# Fitting a nanobody to the greasy and charged face of SMI1

An exposed hydrophobic patch edged with charges poses a tricky chemical problem. A binder has to cover the greasy part while offering partners to the polar groups it takes out of water. Our site, on the cell wall assembly regulator SMI1 from Kribbella, is such a surface, and our binder is a nanobody. Every structure and binding effect here is a computed prediction, not a measurement.

Target sequence: MMDLNSFLVAYRSWLRGIVPGLDGAFRGPAEDAALDRYEDAVGAELPGELGQLWRIHDGEAGPEPSGGTIGGLVFLGVERSLSEWAMWSSIRAETSDADLQALSTFSESVPAEAVQSEYSAAGWLPILKESMEANYLGPDLAPGPGGVPGQVINFGRDEDRKVVISRSMSDLLGFLTSEAERGEFVVSSVHPGGQPVLAHRRGRLISVLCDLAESRGPLA

Starting nanobody: QVQLQESGGGLVQAGGSLRLSCAASGHTLILKQMGWFRQAPGKEREFVGAIHWSGDSTSYADSVKDRFTISRDNAKNTVYLEMNNLKPEDTAVYYCAAGFSKRGYWKEEEEYQYWGQGTQVTVSS

Predicted complex (target, then binder):
């Protein structure tokens, strides 16, 4: 069984062979003080594997729209994750109860009752982000009755159908490393001048992962 | 709170062109669509056209189809209404509206939660 560090070493070795410039965007470890501030702000202890992940790499460097070190998704460090979380907290606080309820009527959970039927919830921690969008993968700290704390789900502006993709961040990263080694990621260009971006060969990564998890159960 | 601001209205000769802009500010991430409505003096406000964020799908009233084009600038939270071959009948106050409905009832004012104050367009003979 490989641990988080081993998964990241294998993944980065693969990435270096495909898109060397993107491999160089991984940051060094987060400081303990930053992790403490994150826990204080969100009002909960981090899942242990998330703390371990950020102590290996504090996300990726560089501004959007470039990046996407993890399968074409932007790997958010501690401060960027907190910034995204705080923006959504502001939206929840400053949007009327009627509008929030209306937005939440579109929410679905797969499996049923695993994810709370909310448009946005404080317990959803943004870790992987679609570049230039507000759609994420990350741990769910306050699942519904059919879910498990720390389960990884999709959520965000356009993610009405929430799927339990993996049981943990470690399982997700292990799965993505396997996908990389099987050649499921391709290099594409989305900018003039041909700057490379990773994409999954089957399409939008979050959608691909949702489809696979719905078909197979949580990915590992 | 979402705020909308129209601009680009004015006086134009029949057959001319005009471009309206609508800039959205505030918590714009909740928005899924923006539309244009217009109200001529003494008439009810009517649908002109709308754009949906996903896939940039557009819909238009029959009276403006093929003459008006809606587009948006993802980077600026701004929607444009390009109006070509303008007619005196297009004279109205044009309102920008925004909402978060996904139902495809884009013609219905009830599907838009936020409204601008309007910009005057006058088309002279």
């Amino acid at each position: 069984m490989m641990d988080l560090n081993s998964f990241l070493v294998a993944y980065r070795s693969w990435l270096r062979g495909i898109v060397p410039g993107l491999d160089g965007a991984f940051r060094g470890p987060a400081e303990d003080a930053a992790l403490d501030r994150y826990e204080d702000a969100v009002g909960a202890e981090l899942p242990g594997e998330l703390g371990q992940l950020w102590r290996i790499h504090d996300g990726e460097a560089g501004p959007e729209p470039s990046g996407g070190t993890i399968g074409g998704l932007v790997f958010l460090g501690v401060e960027r994750s907190l910034s995204e979380w705080a923006m959504w907290s502001s939206i929840r606080a400053e949007t009327s109860d009627a509008d929030l309820q209306a937005l939440s009527t579109f929410s679905e959970s797969v499996p049923a009752e695993a994810v709370q039927s909310e448009y946005s919830a404080a317990g959803w921690l943004p870790i992987l982000k679609e570049s230039m969008e507000a759609n994420y993968l990350g741990p769910d700290l306050a699942p519904g009755p059919g879910g498990v704390p720390g389960q990884v789900i999709n959520f965000g502006r356009d993610e009405d159908r929430k799927v339990v993709i993996s049981r943990s961040m470690s399982d997700l990263l292990g799965f993505l490393t396997s996908e990389a080694e099987r050649g499921e990621f391709v290099v594409s260009s989305v900018h003039p001048g041909g700057q490379p971006v990773l994409a999954h060969r089957r399409g939008r990564l979050i959608s691909v992962l949702c489809d696979l998890a719905e078909s197979r159960g949580p990915l590992a | 709170q979402v705020q909308l601001q129209e601009s680009g209205g004015g006086l134009v000769q029949a057959g001319g062109s005009l471009r309206l802009s609508c800039a959205a500010s505030g918590h714009t991430l909740i928005l899924k669509q923006m539309g244009w409505f217009r109200q001529a003096p003494g008439k009810e406000r009517e649908f002109v056209g709308a754009i949906h964020w996903s896939g940039d799908s557009t819909s238009y009233a029959d009276s403006v189809k093929d003459r008006f084009t809606i587009s948006r600038d993802n980077a600026k939270n701004t929607v444009y209404l390009e109006m070509n071959n303008l007619k005196p009948e297009d004279t109205a106050v044009y309102y920008c509206a925004a909402g978060f409905s996904k139902r495809g009832y884009w013609k219905e004012e009830e599907e838009y939660q936020y409204w601008g104050q309007g910009t005057q367009v006058t088309v002279s003979s």

Numbering runs sequentially along each chain, without an antibody scheme. Each round alters the working design, the best nanobody so far. Substituted positions always belong to the binder, and the residues they touch belong to the target.

## CDR1 and CDR3 along the helices

Round 1 makes four substitutions: L to D at position 31, W to H at 53, F to W at 100 and Y to I at 114. L31 and W53 graze target R157, F100 rests on D99, A102 and L103, and Y114 hydrogen-bonds to D99. Predicted recognition of the target is far poorer. No reliable pose emerges, so blame cannot be assigned.

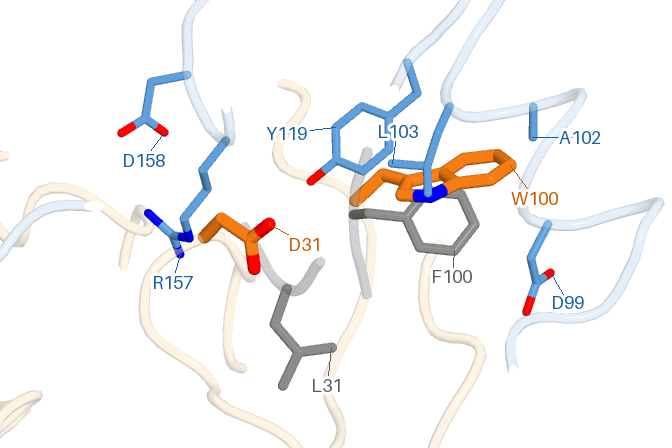
F to W at 100 and L to D at 31, overlaid on the earlier pose near target L103 and R157, with old side chains gray, new ones orange and target residues blue. Here and below, any dashes link polar atoms that lie close in one sampled model; the text counts only contacts that most of the models share.

Round 2 tries L to I at position 29 and Y to D at 114. L29 nestles among target M87, I91, A134 and R157, while Y114 bonds to D99. The variant's modelled interaction is much weaker, with no settled pose. Isoleucine's early branch may fit poorly, or the new aspartate may repel D99.

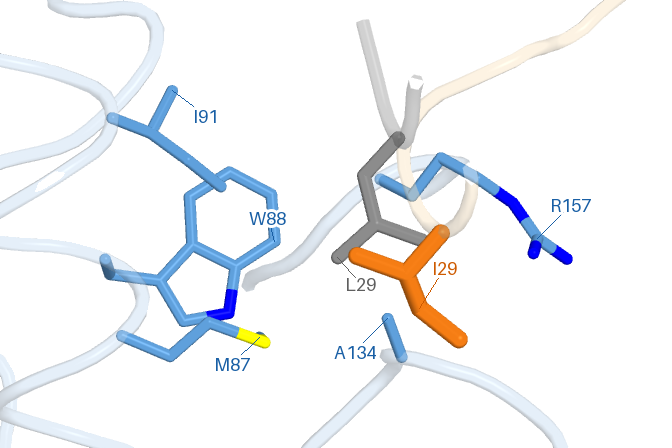
L to I at 29, near target M87, I91 and A134.

Round 3 combines H to Y at position 27, L to K at 29, L to I at 31 and F to Y at 100. H27 lies against target S90 and I91 and hydrogen-bonds to E94; the others touch the partners described above. With these in place, predicted binding falls steeply and the pose becomes uncertain. Putting lysine's charge in a largely greasy spot is one plausible cost.

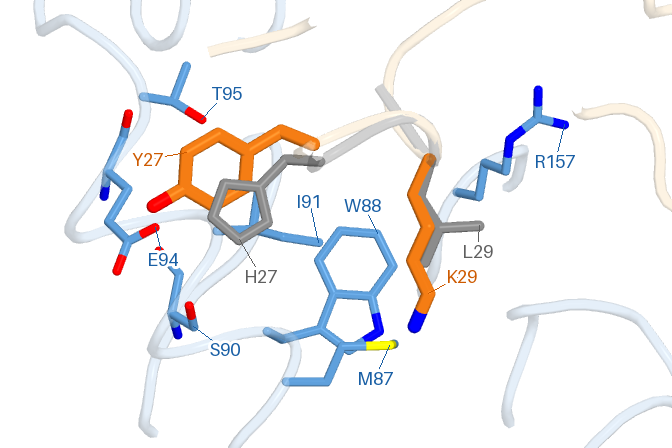
L to K at 29 and H to Y at 27, overlaid on the earlier pose near target M87, I91 and E94.

## Around the charged loop

Round 4 brings W to L at position 53 and K to H at 102. W53 brushes target R157, and K102 forms a salt bridge with D160. The pair improves predicted binding and enters the working design. L53 still only brushes R157, and H102 hydrogen-bonds to D160. Binder K32 gives up its D158 salt bridge but packs against R157, while binder S54 gains hydrogen bonds to both. The smaller leucine may let its neighbors settle closer.

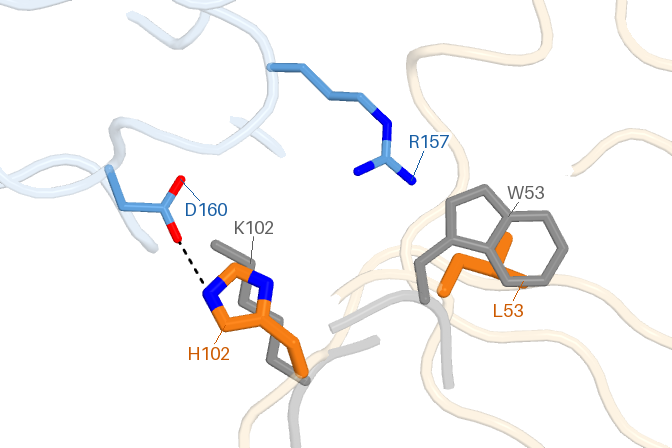
K to H at 102 and W to L at 53, with target D160 and R157.

Round 5 tests I to M at position 30 and K to H at 32. I30 touches target L103, and K32 lies along R157, bonding to its backbone. The model expects binding to fall sharply. Yet the old contacts survive, M30 reaches Y119, and H32 adds a hydrogen bond to D158. The contacts do not explain this loss.

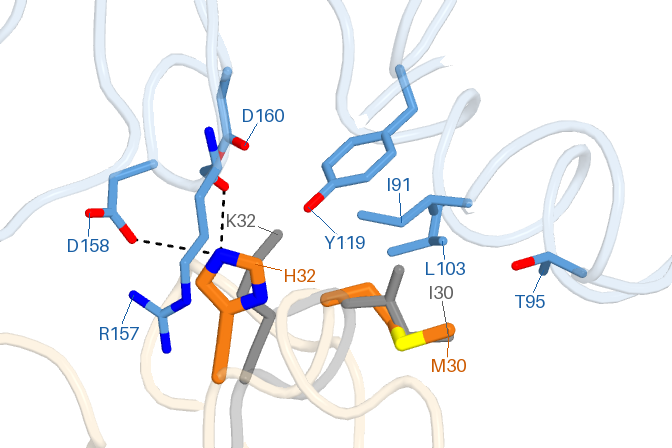
I to M at 30 and K to H at 32, near target L103, Y119, R157 and D158.

Round 6 changes I to L at position 30, K to I at 32, F to P at 100 and H to L at 102. The old residues meet target L103, R157, the D99–L103 stretch and D160, respectively. The predicted result is a heavy loss, without a dependable pose. Removing polar partners for the charged loop could hurt, as could losing the aromatic ring.

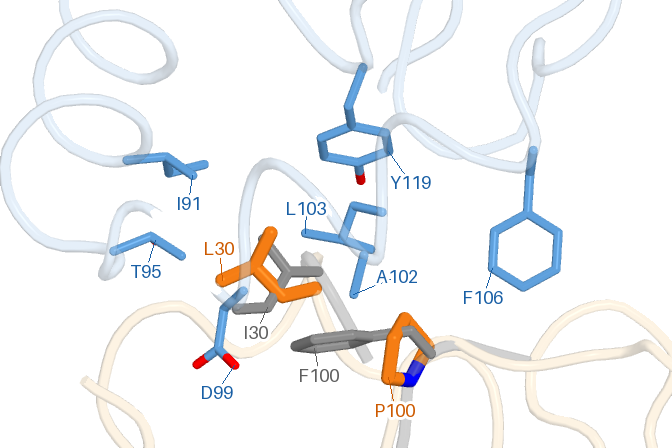
I to L at 30 and F to P at 100, overlaid on the earlier pose near target A102, L103 and F106.

## From E94 to the F106 edge

Round 7 pairs H to R at position 27 with Y to I at 114. H27 hydrogen-bonds to target S90 and E94, and Y114 to D99. Computed recognition is poorer. R27 makes a salt bridge with E94 but loses S90, and I114 has no lasting contact. Elsewhere, binder K32 picks up target Y119 and binder S101 picks up F106. These gains apparently fail to repay the lost hydrogen bonds.

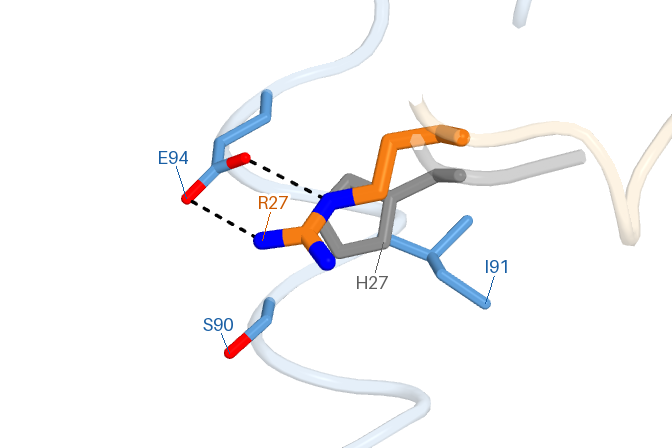
H to R at 27, beside target S90, I91 and E94.

Round 8 makes K to R at position 32, H to P at 102, W to V at 106 and E to S at 110. K32 holds target R157 and H102 bonds to D160, while the other two make no steady contact. Carrying these, the binder forms a stronger predicted interaction, and all four stay. R32 keeps the backbone bond to R157 and forms salt bridges with D158 and D160. P102 packs against target F106 and D160; V106 and S110 remain uninvolved. Arginine's broad charged tip plausibly suits the neighboring acids, though its share of the gain is unknown.

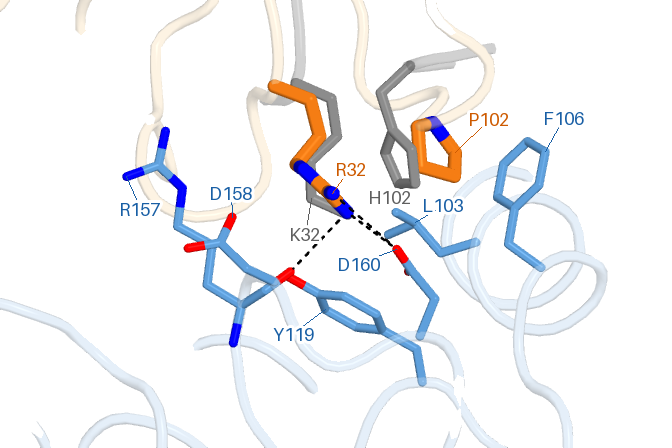
K to R at 32 and H to P at 102, near target F106, R157, D158 and D160.

Round 9 tries L to D at position 53 and R to L at 103. L53's backbone bonds to target R157, and R103 leans on F106. With these in place, predicted binding stays about level, and the working design stands. D53 forms a salt bridge with R157, and the new leucine still meets F106. Binder H27 gains a bond to the S90 backbone, but R32 loses its bond to R157 and P102 leaves D160. The trades may simply cancel.

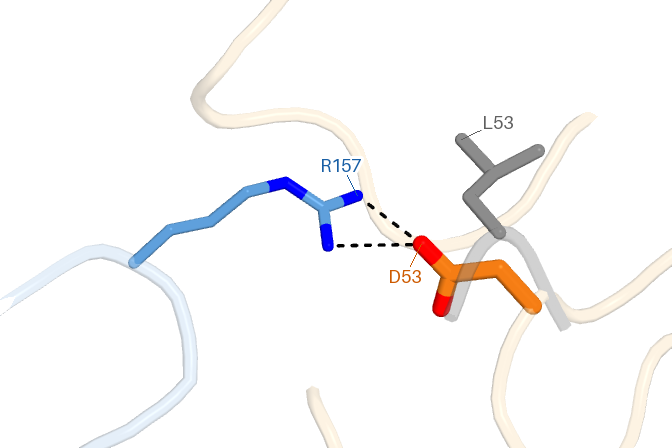
L to D at 53, beside target R157.

## The middle of CDR1

Round 10 substitutes I to L at position 30 and L to F at 31. I30 touches target L103 and Y119, and L31's backbone bonds to R157. The effect is to reduce predicted binding greatly. L30 keeps L103 but swaps Y119 for I91 and T95, and F31 merely skims R157. Binder R32 also loses D158, and P102 loses D160. Even hydrophobic swaps seem able to shift this loop.

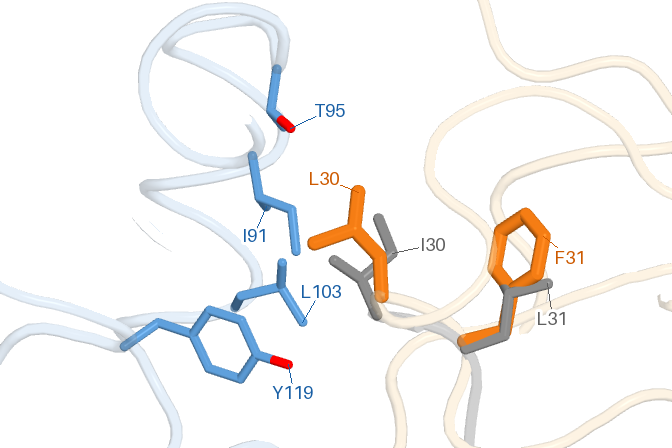
I to L at 30 and L to F at 31, near target I91, T95, L103 and Y119.

Round 11 takes H to M at position 27, L to V at 31, R to N at 32 and F to R at 100. The originals engage target E94, R157, the R157–D160 loop and the D99–F106 stretch, respectively. The model expects binding to plunge and finds no convincing pose. Asparagine cannot form arginine's salt bridges, and a charge at 100 probably suits the greasy helix poorly.

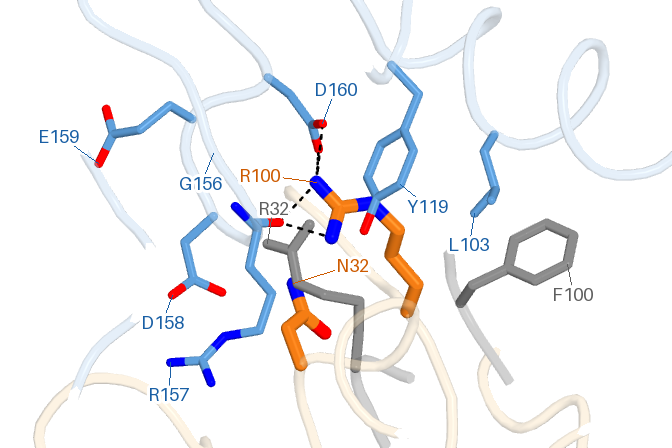
F to R at 100 and R to N at 32, near target L103, R157, D158 and D160.

## CDR2 and the CDR3 contacts with the helix

Round 12 makes H to S at position 52 and R to S at 103. H52 has no stable contact, and R103 rests on target F106. The predicted result is a gain, and both are kept. Neither serine holds the target, but CDR1's contacts change. The backbones of binder T28 and L29 gain bonds to R157 and Y119, respectively. R32 takes over Y119 packing from I30 and drops its bonds to R157 and D158. Smaller side chains may let the loops reseat.

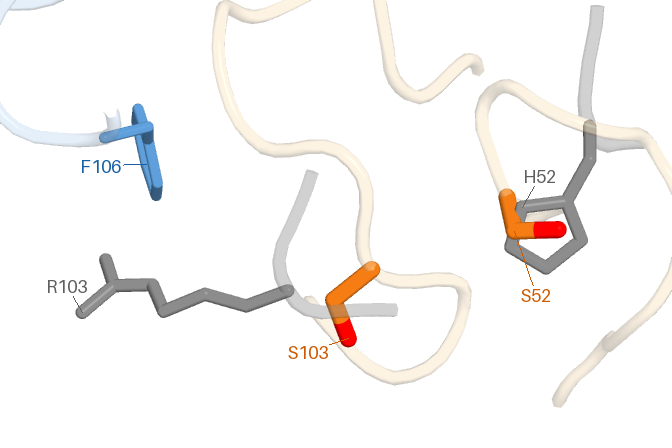
R to S at 103 and H to S at 52, with target F106.

Round 13 tests I to A at position 30 and S to R at 101, which touch target L103 and F106, respectively. Predicted recognition is much poorer, with no trustworthy pose. Alanine may leave a gap, or arginine may crowd the helix.

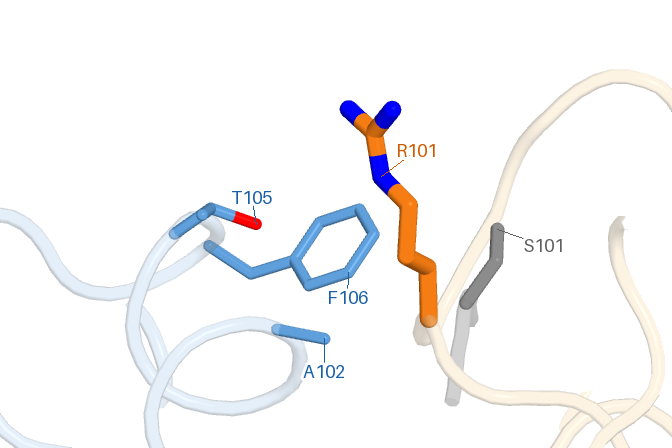
S to R at 101, overlaid on the earlier pose near target A102, T105 and F106.

Round 14 pairs H to Y at position 27 with S to W at 101. H27 sits on target S90, I91 and E94, and S101 on F106. The modelled interaction is far weaker, and no clear pose forms. Both replacements are larger, so crowding is a reasonable guess.

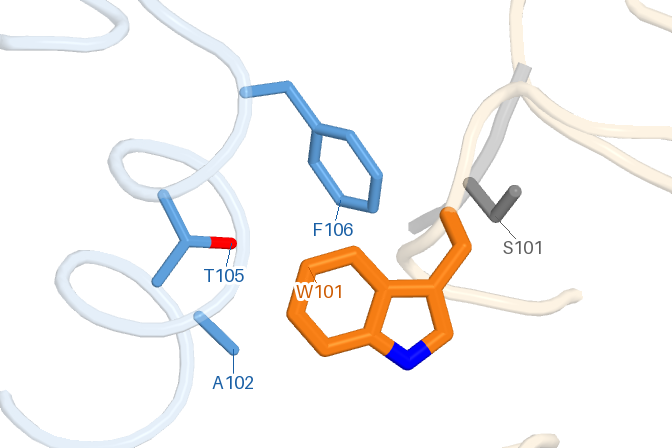
S to W at 101, overlaid on the earlier pose near target A102, T105 and F106.

Round 15 combines I to M at position 30, L to R at 31, R to Q at 32 and F to I at 100. I30, R32 and F100 all touch target L103, R32 also pairs with D160, and L31's backbone bonds to R157. With these in place, predicted binding drops steeply and the pose is unresolved. Reshaping so much around L103 may be too disruptive.

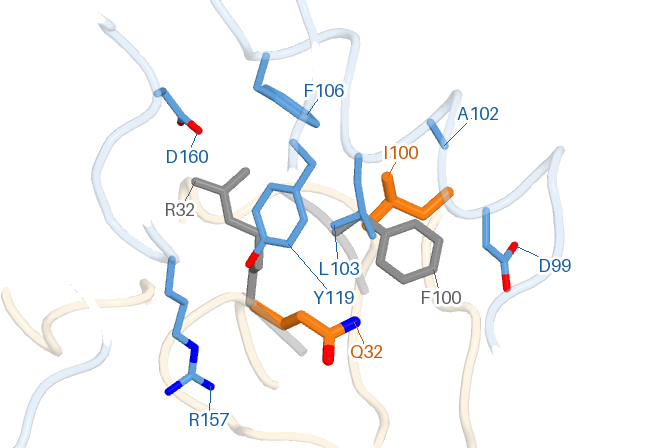
F to I at 100 and R to Q at 32, overlaid on the earlier pose near target L103, Y119 and D160.

## What this surface asks for

The round 12 design is the best overall, predicted to bind far better than the start and with a confidently modelled interface.

Final nanobody: QVQLQESGGGLVQAGGSLRLSCAASGHTLILRQMGWFRQAPGKEREFVGAISLSGDSTSYADSVKDRFTISRDNAKNTVYLEMNNLKPEDTAVYYCAAGFSPSGYVKEESEYQYWGQGTQVTVSS

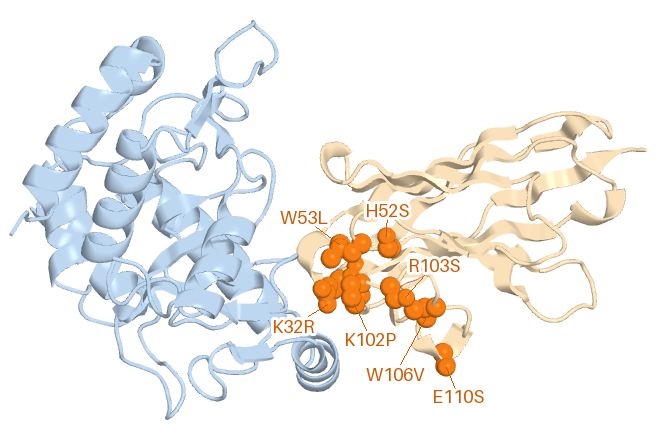
The final complex, target pale blue and binder pale orange, with side chains that differ from the start as orange spheres.

The predictions favor a snug hydrophobic center: binder L29 among target M87, W88, I91 and A134, with binder I30 and F100 against L103. Around it, they favor hydrogen-bonding rings, binder H27 for E94 and Y114 for D99, and a long positive side chain at 32 for D160. CDR1's backbone supplies bonds to target R157 and Y119. Compact residues suit binder positions 101 and 102 beside target F106, and the best design has serines at 52 and 103 and leucine at 53.

The predictions argue against disturbing binder positions 27, 29 to 31, 100 and 114, removing the charge at 32, or adding bulk at 101. Those changes always came in groups, so each warning is tentative. Avoid, too, choosing a design for a new salt bridge alone, since such bridges accompany better, level and worse predictions here.